# Side-chain changes in a nanobody against a MarR family regulator

The starting design is a 126-residue nanobody that sits against a MarR family transcriptional regulator from Pseudonocardiaceae, with all three CDRs making contact.

Target sequence: MTASTLSHRDVEFLKAVADGRVELTASSEPHVYVDGLSCCDQFGARLLIHAGLVRRVPGNGSRIPAKLTDAGRDAIR

Starting nanobody: EVQLQASGGGLVQAGGSLRLSCAASGRTSGVYGVAWFRQAPGKEREFVTAINLIVGRTSYTDSVKGRFTISRDNAKNTVYLEMNSLKPEDTAVYYCATPKKLDDDDSYEEKHMDYWGQGTQVTVSS

Predicted complex (target, then binder):
Amino acid sequence: MTASTLSHRDVEFLKAVADGRVELTASSEPHVYVDGLSCCDQFGARLLIHAGLVRRVPGNGSRIPAKLTDAGRDAIR
Amino acid sequence: EVQLQASGGGLVQAGGSLRLSCAASGRTSGVYGVAWFRQAPGKEREFVTAINLIVGRTSYTDSVKGRFTISRDNAKNTVYLEMNSLKPEDTAVYYCATPKKLDDDDSYEEKHMDYWGQGTQVTVSS
């Protein structure tokens, strides 16, 4: 278990999610897009998703919009 | 995979305190949150409290708010449950559990827990 302090990169990713700039594939190990481009830190982004800070907006398609959970919003306040 | 060990139970007088521990071993990098459940004799197992290990966000069932505190020591891969002002109604076997992923706000439901520790008995006498 690593320390739970969010990095600046983590916070910026979560802010991008809050701004509606992040999309995910439907897989349990999703591929992450920011502003339409593949996120360069897929591992870091997936950790935040698996930690319950980010989830998909329900819908169809190969790239699904993401939003913050309540925990995700708390993490960037 | 992940092994959880709950400990620290015992017999205590009403109004007393106990601290439970849930130690994680194995692939602990995939442990994002820990929940405590309890089961009293003849009752269904119920949610008590949980902590998100990444951001430290906690939740509590109403009957324990203000009396129980969940905390973490990530360096030791251990979650603690401080139980104060204990009541006979808190008598139960306490279990810690973790899901493989926290993909939504309700990830701490019993049915979504993937790994369970063995229970530790807490007995509160009047």

Residues are numbered sequentially along each chain, without an antibody numbering scheme. All structures here are predictions, and every outcome is computed from them rather than measured.

The nanobody's Tyr32 (CDR1), Asn52 and Ile54 (CDR2), and Lys101 and Leu102 (CDR3) gather around a target helix ending in His50 and Ala51. Its Val55 and Arg57 reach a second helix, where Arg57 forms a salt bridge with the target's Asp74. The target's N-terminal Met1 lies among the binder's Val31, Leu53, Asn74 and Asn77.

Each variant is compared with the parent sequence, meaning the best design up to that point.

## Tyr32 to Arg

The binder's Tyr32 rests against the target's Leu47, His50 and Ala51. With arginine here, the variant comes out behind in the prediction and is dropped. It has no reliable docked position, so its contacts cannot be read. A flexible, charged chain is probably a poor substitute for a ring on this largely nonpolar patch.

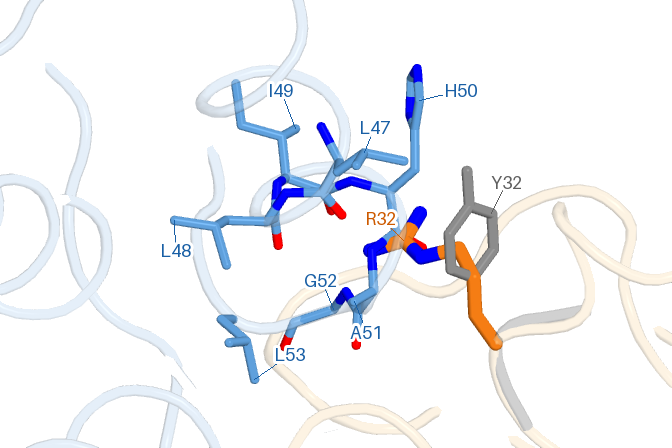
Tyr32 to Arg, overlaid on the parent's pose near target Leu47, His50 and Ala51, with the old side chain gray, the new one orange and target residues blue. Dashes in these pictures mark polar contacts in a single prediction; the description keeps to bonds found in a majority of the models.

## Tyr32 to Lys

Lysine replaces the same ring over the target's Leu47, His50 and Ala51. This is predicted to weaken binding, so tyrosine stays. The placement is again uncertain. Lysine offers no flat face, and its charge is likely costly to shield from water here.

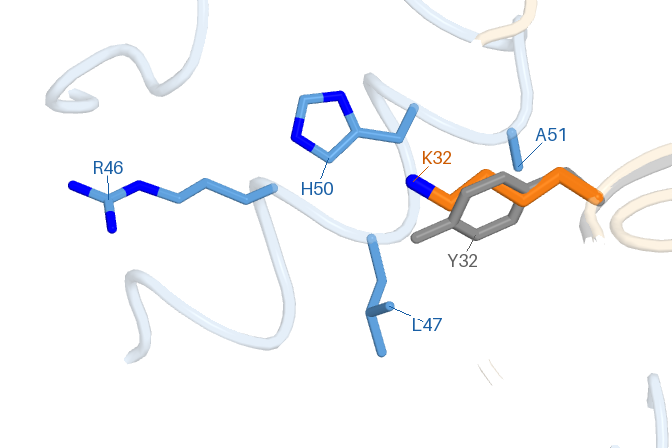
Tyr32 to Lys, overlaid on the parent's pose beside target Arg46, Leu47, His50 and Ala51.

## Val55 to Gln and Lys101 to Asn

The binder's Val55 touches the target's Leu53 and Ala75, while Lys101 leans on target His50 and hydrogen bonds to the backbone of Ser28. The pair is computed to be unfavorable and is set aside. No dependable complex emerges. Glutamine brings polarity to a nonpolar contact and asparagine lacks lysine's reach, so either could be responsible.

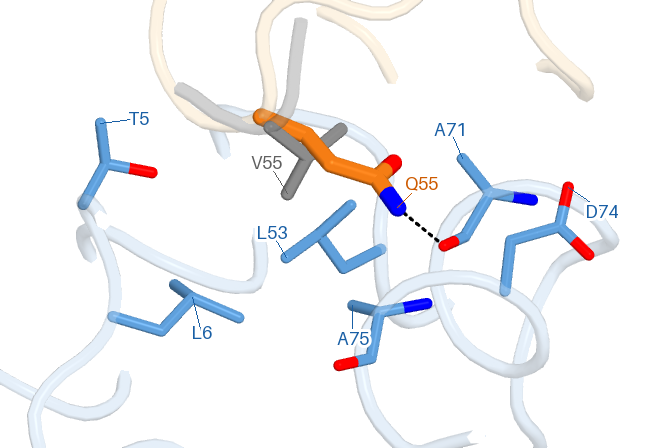
Val55 to Gln, with target Leu53, Ala71, Asp74 and Ala75.

## Val55 to Thr

Now Val55 changes alone, at its contact with the target's Leu53 and Ala75. The prediction puts threonine behind the parent sequence, and valine remains. The binding mode is unresolved. Threonine has nearly valine's shape, with a hydroxyl in place of a methyl, which suggests that nonpolar character matters here.

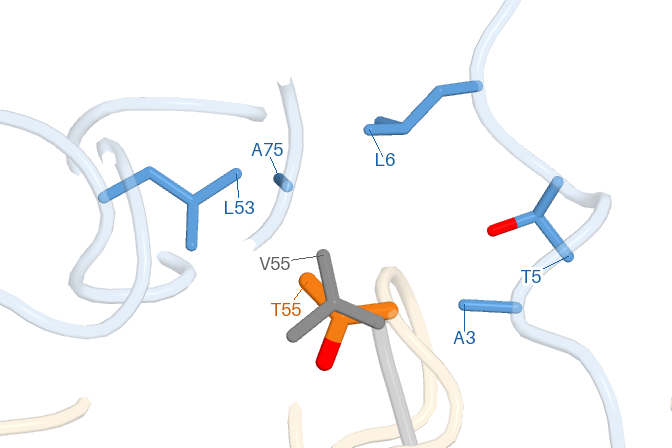
Val55 to Thr, with target Leu6, Leu53 and Ala75.

## Ile54 to Lys

Ile54 in CDR2 fits against the target's Leu6 and Ala51. Lysine is predicted to diminish binding and is not kept. The model cannot place this variant with confidence, plausibly because neither target side chain can compensate for a charge.

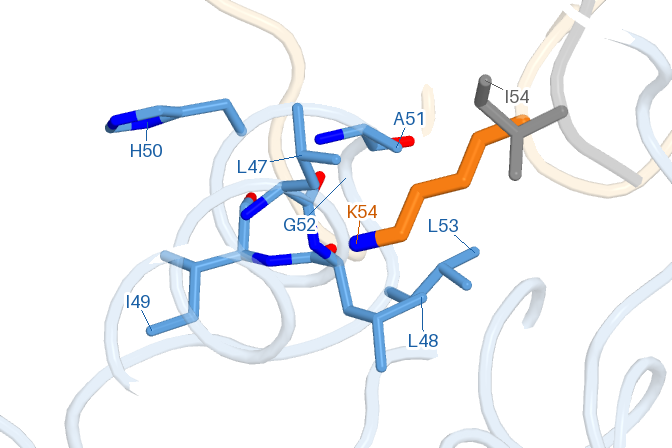
Ile54 to Lys, overlaid on the parent's pose near target Ala51, Gly52 and Leu53.

## Tyr32 to Gln

Glutamine puts a neutral amide where the binder's ring meets target Leu47, His50 and Ala51. It comes out behind in the prediction, leaving the parent sequence unchanged. Its docking is uncertain too. Positive charge therefore seems an incomplete explanation for the arginine and lysine results, since all three replacements remove the aromatic surface.

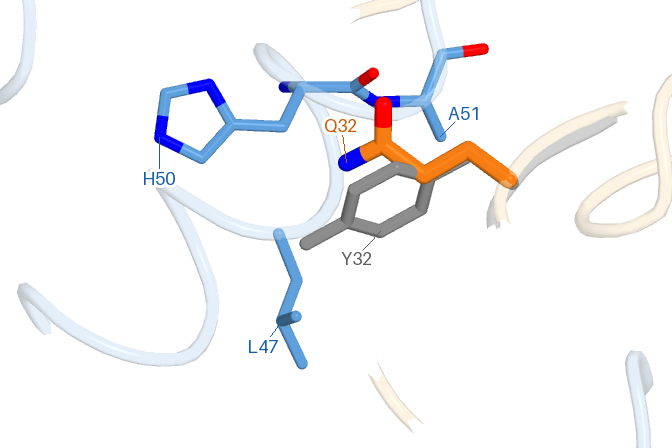
Tyr32 to Gln, overlaid on the parent's pose with target Leu47, His50 and Ala51.

## Leu102 to Gly

Leu102 in CDR3 makes a backbone-to-backbone hydrogen bond with the target's His50 and also contacts Ala51. Glycine is computed to be unfavorable, so leucine stays. No trustworthy pose results. Glycine could still form that bond, but it removes the side chain and probably loosens the loop.

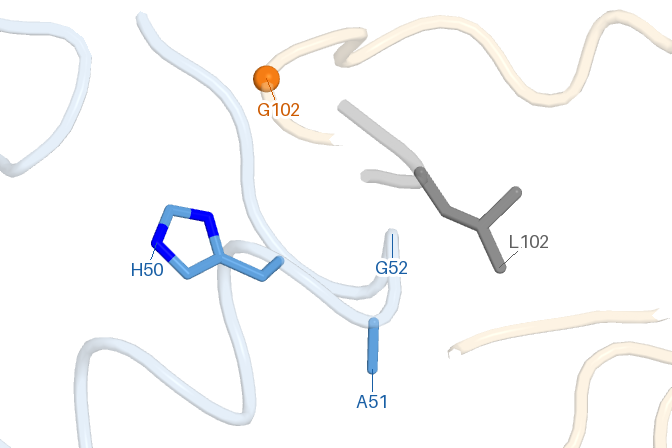
Leu102 to Gly, overlaid on the parent's pose with target His50, Ala51 and Gly52.

## Gly30 to Ser and Asp103 to Arg

Neither Gly30 in CDR1 nor Asp103 in CDR3 has a consistent contact with the target. Together the changes are predicted to strengthen binding, and both enter the parent sequence.

Ser30 still makes no lasting contact, and Arg103 only grazes the target's Gly52, so contacts explain little. Reversing one charge in an aspartate-rich loop may ease repulsion near the target's Asp70, or serine may steady CDR1. Neither change can be credited alone.

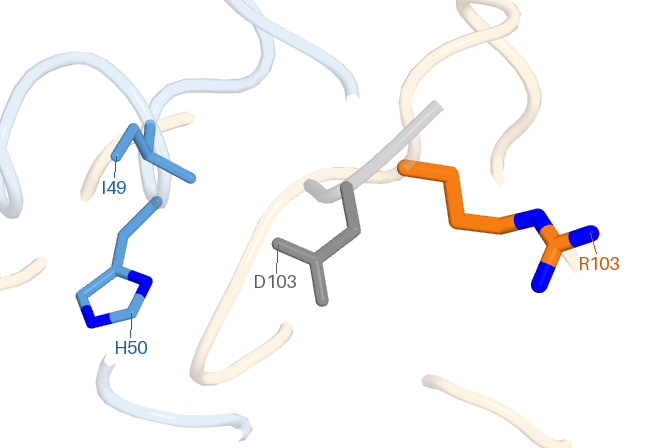
Asp103 to Arg, with target Ile49 and His50.

## Asn52 to His

Asn52 in CDR2 hydrogen bonds to the backbone of the target's Ala51. Histidine comes out far ahead in the prediction and is carried forward.

His52 keeps that bond while its surroundings shift. The binder's Val55 gains contact with target Ala71 and Asp74 and leaves target Leu53, and binder Asn77 picks up packing against Met1. The binder's Tyr32 loses target Leu47, and Ile54 loses Ala51. The ring may hold the same bond in a geometry that seats CDR2 better against the second helix.

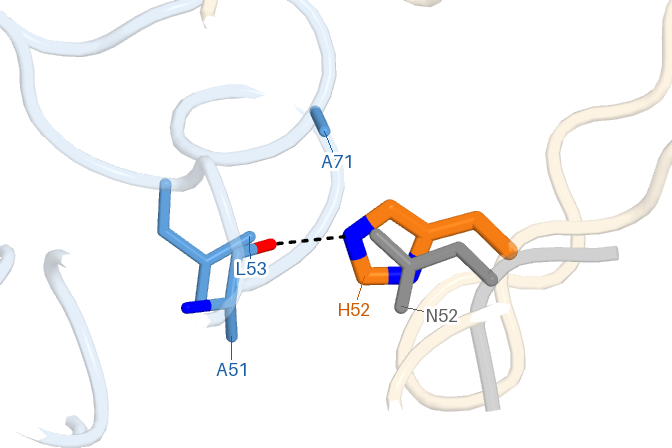
Asn52 to His, with target Ala51, Leu53 and Ala71.

## Leu102 to Ala

The binder's Leu102 still bonds to the backbone of target His50 and touches Ala51. Shortening it to alanine is predicted to weaken binding, and the change is discarded.

Ala102 retains both interactions. Binder Ile54 gains contact with target Leu53, and binder Asp106 no longer lies near the like-charged target Asp70. None of this explains the loss. As with glycine, leucine's missing bulk may matter, whether for covering the target or supporting the loop.

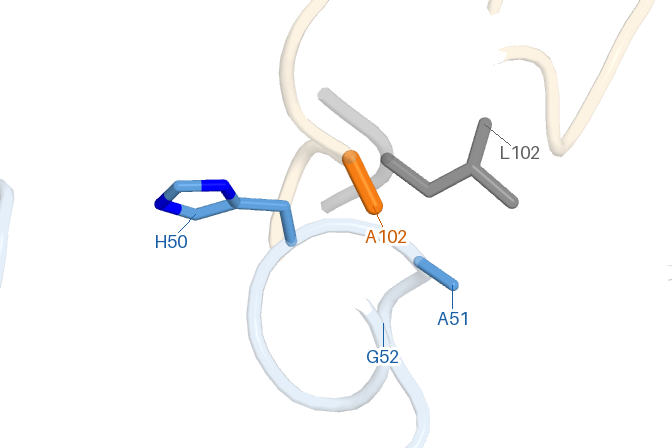
Leu102 to Ala, with target His50, Ala51 and Gly52.

## Ile54 to Leu and Leu102 to Asn

The binder's Ile54 now contacts target Ser4 and Leu6, and Leu102 sits at target His50 and Ala51. This pair is computed to be strongly unfavorable and goes no further. The complex is too uncertain to interpret. Losing nonpolar bulk at 102 fits the earlier results, but altered branching at 54 could also contribute.

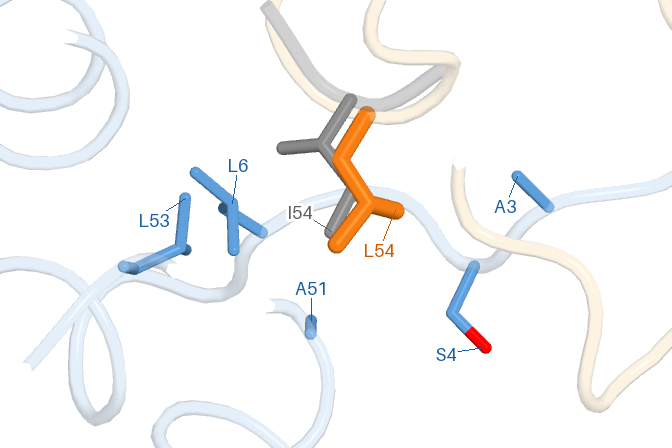
Ile54 to Leu, with target Ser4, Leu6, Ala51 and Leu53.

## Tyr32 to Phe

In the current parent sequence, Tyr32 lies against the target's His50 and Ala51. Phenylalanine is predicted to boost binding and is adopted.

Phe32 touches the same two residues. Alongside the arginine, lysine and glutamine results, this suggests that the ring is the useful part. Tyrosine's hydroxyl may give up water without finding a good partner.

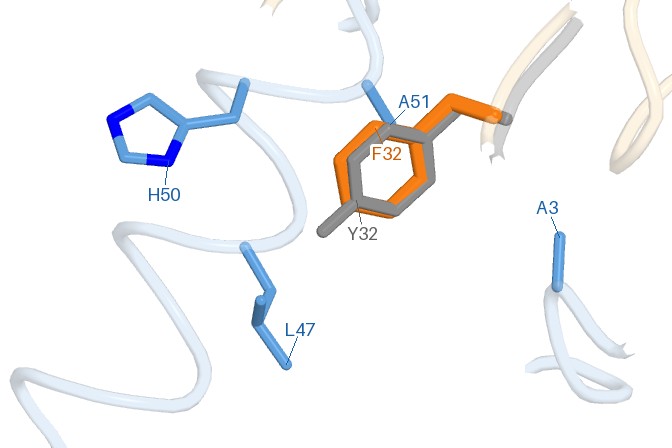
Tyr32 to Phe, with target Leu47, His50 and Ala51.

## Val34 to Met and Val55 to Tyr

The binder's Val34 touches the target's Met1, and Val55 nestles against target Ala71, Asp74 and Ala75. The variant falls far behind in the prediction, so both valines stay. It has no convincing docked arrangement. Both replacements are larger, and either might crowd its site, methionine by the target's N-terminus or tyrosine against the helix.

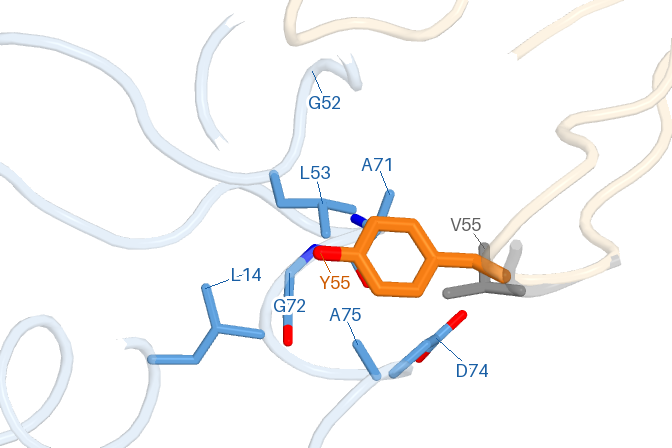
Val55 to Tyr, overlaid on the parent's pose near target Leu53, Ala71, Asp74 and Ala75.

## Phe32 to Ile and His52 to Trp

The binder's Phe32 covers target His50 and Ala51, and His52 bonds to the backbone of that same alanine. Changing both is predicted to diminish binding sharply, and neither change is kept. The model finds no reliable placement. Isoleucine lacks the aromatic face, and tryptophan may be too large to preserve the bond, but their effects cannot be separated.

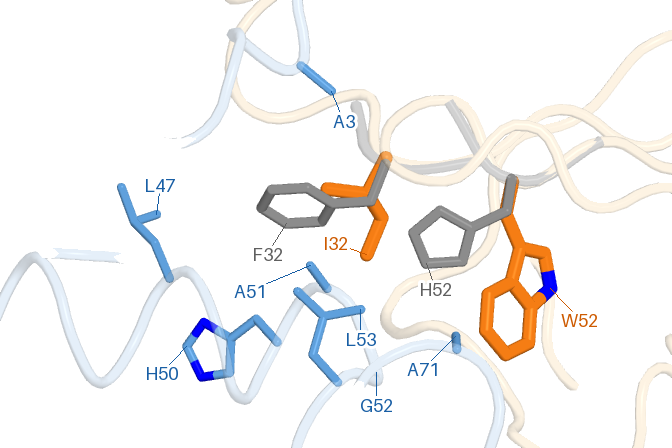
Phe32 to Ile and His52 to Trp, overlaid on the parent's pose around target His50, Ala51 and Ala71.

## Lys100 to Pro

Lys100 in CDR3 only brushes the target's His50. Proline is computed to be unfavorable, and lysine is retained.

Pro100 has no persistent target contact, and neighboring Lys101 loses both its bond to the backbone of target Ser28 and its salt bridge with target Glu29. Binder Asn74 gains a hydrogen bond and packing with target Ser4, and binder Asp106 moves away from target Asp70, apparently without making up the difference. Proline's constrained backbone probably redirects Lys101.

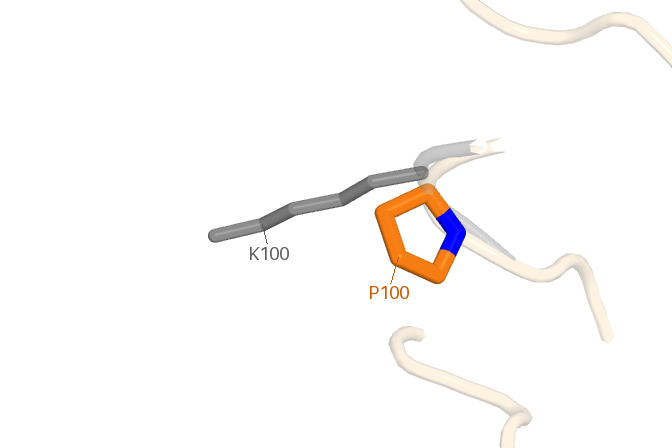
Lys100 to Pro, with no target residue close enough to be drawn.

## Ser29 to Gly

Ser29 in CDR1 makes glancing contact with the target's Thr2. With glycine, predicted binding is essentially unchanged, and the parent sequence stands.

Gly29 lightly touches target Thr2 and Ala3, while binder Asn77 loses its bond to the Thr2 backbone. This edge of the interface seems to tolerate small rearrangements.

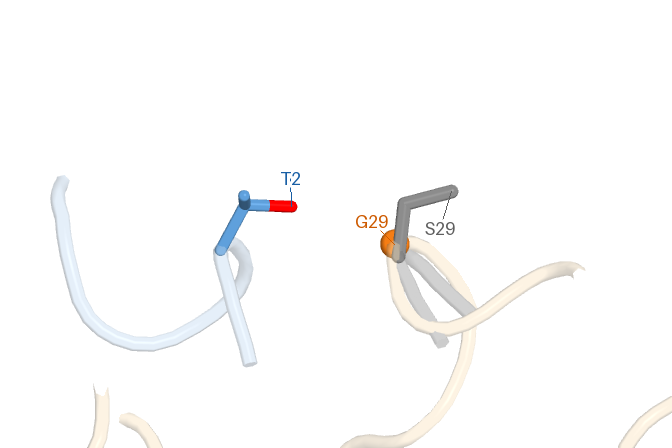
Ser29 to Gly, with target Thr2.

## The resulting design

The best design carries Gly30 to Ser, Tyr32 to Phe, Asn52 to His and Asp103 to Arg. It comes out far ahead of the starting design in the prediction, with a confidently modelled interface.

Final nanobody: EVQLQASGGGLVQAGGSLRLSCAASGRTSSVFGVAWFRQAPGKEREFVTAIHLIVGRTSYTDSVKGRFTISRDNAKNTVYLEMNSLKPEDTAVYYCATPKKLRDDDSYEEKHMDYWGQGTQVTVSS

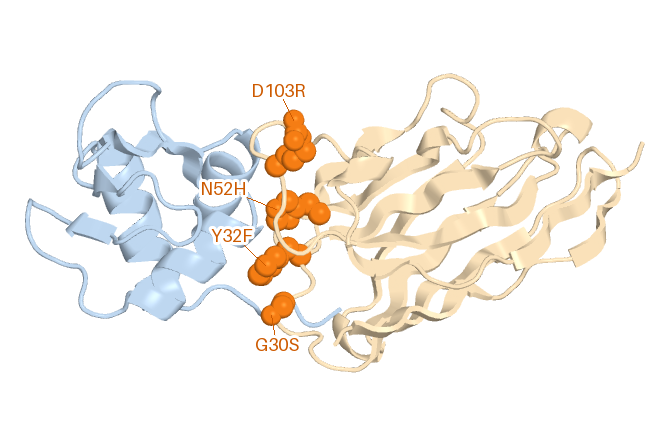
The whole final complex, with the target pale blue, the binder pale orange and side chains that differ from the start as orange spheres.

## What this target wants from a binder

The predictions favor nonpolar cover and backbone hydrogen bonds around the target's His50 and Ala51. On the binder, that means an aromatic ring at 32, preferably phenylalanine, histidine at 52 bonding to the Ala51 backbone, and a full leucine side chain at 102. Histidine at 52 gives the largest predicted gain.

On either side, they favor keeping the binder's Ile54 against target Leu6 and a small, nonpolar Val55 against target Ala71, Asp74 and Ala75. The modelled salt bridges lie farther out, from binder Arg57 to target Asp74 and from binder Lys101 to target Glu29. The target's Met1 is cradled by binder Ala24, Val34, Leu53, Asn77 and Val79, although none of those is tested alone. Binder Ser30 and Arg103 are supported only as a pair.

The predictions argue against flexible polar or charged side chains at binder position 32, charge at 54, polarity at 55, a trimmed side chain at 102 and proline at 100. Larger residues at 34 and 55, or tryptophan at 52, also warrant caution, though that evidence comes only from paired changes.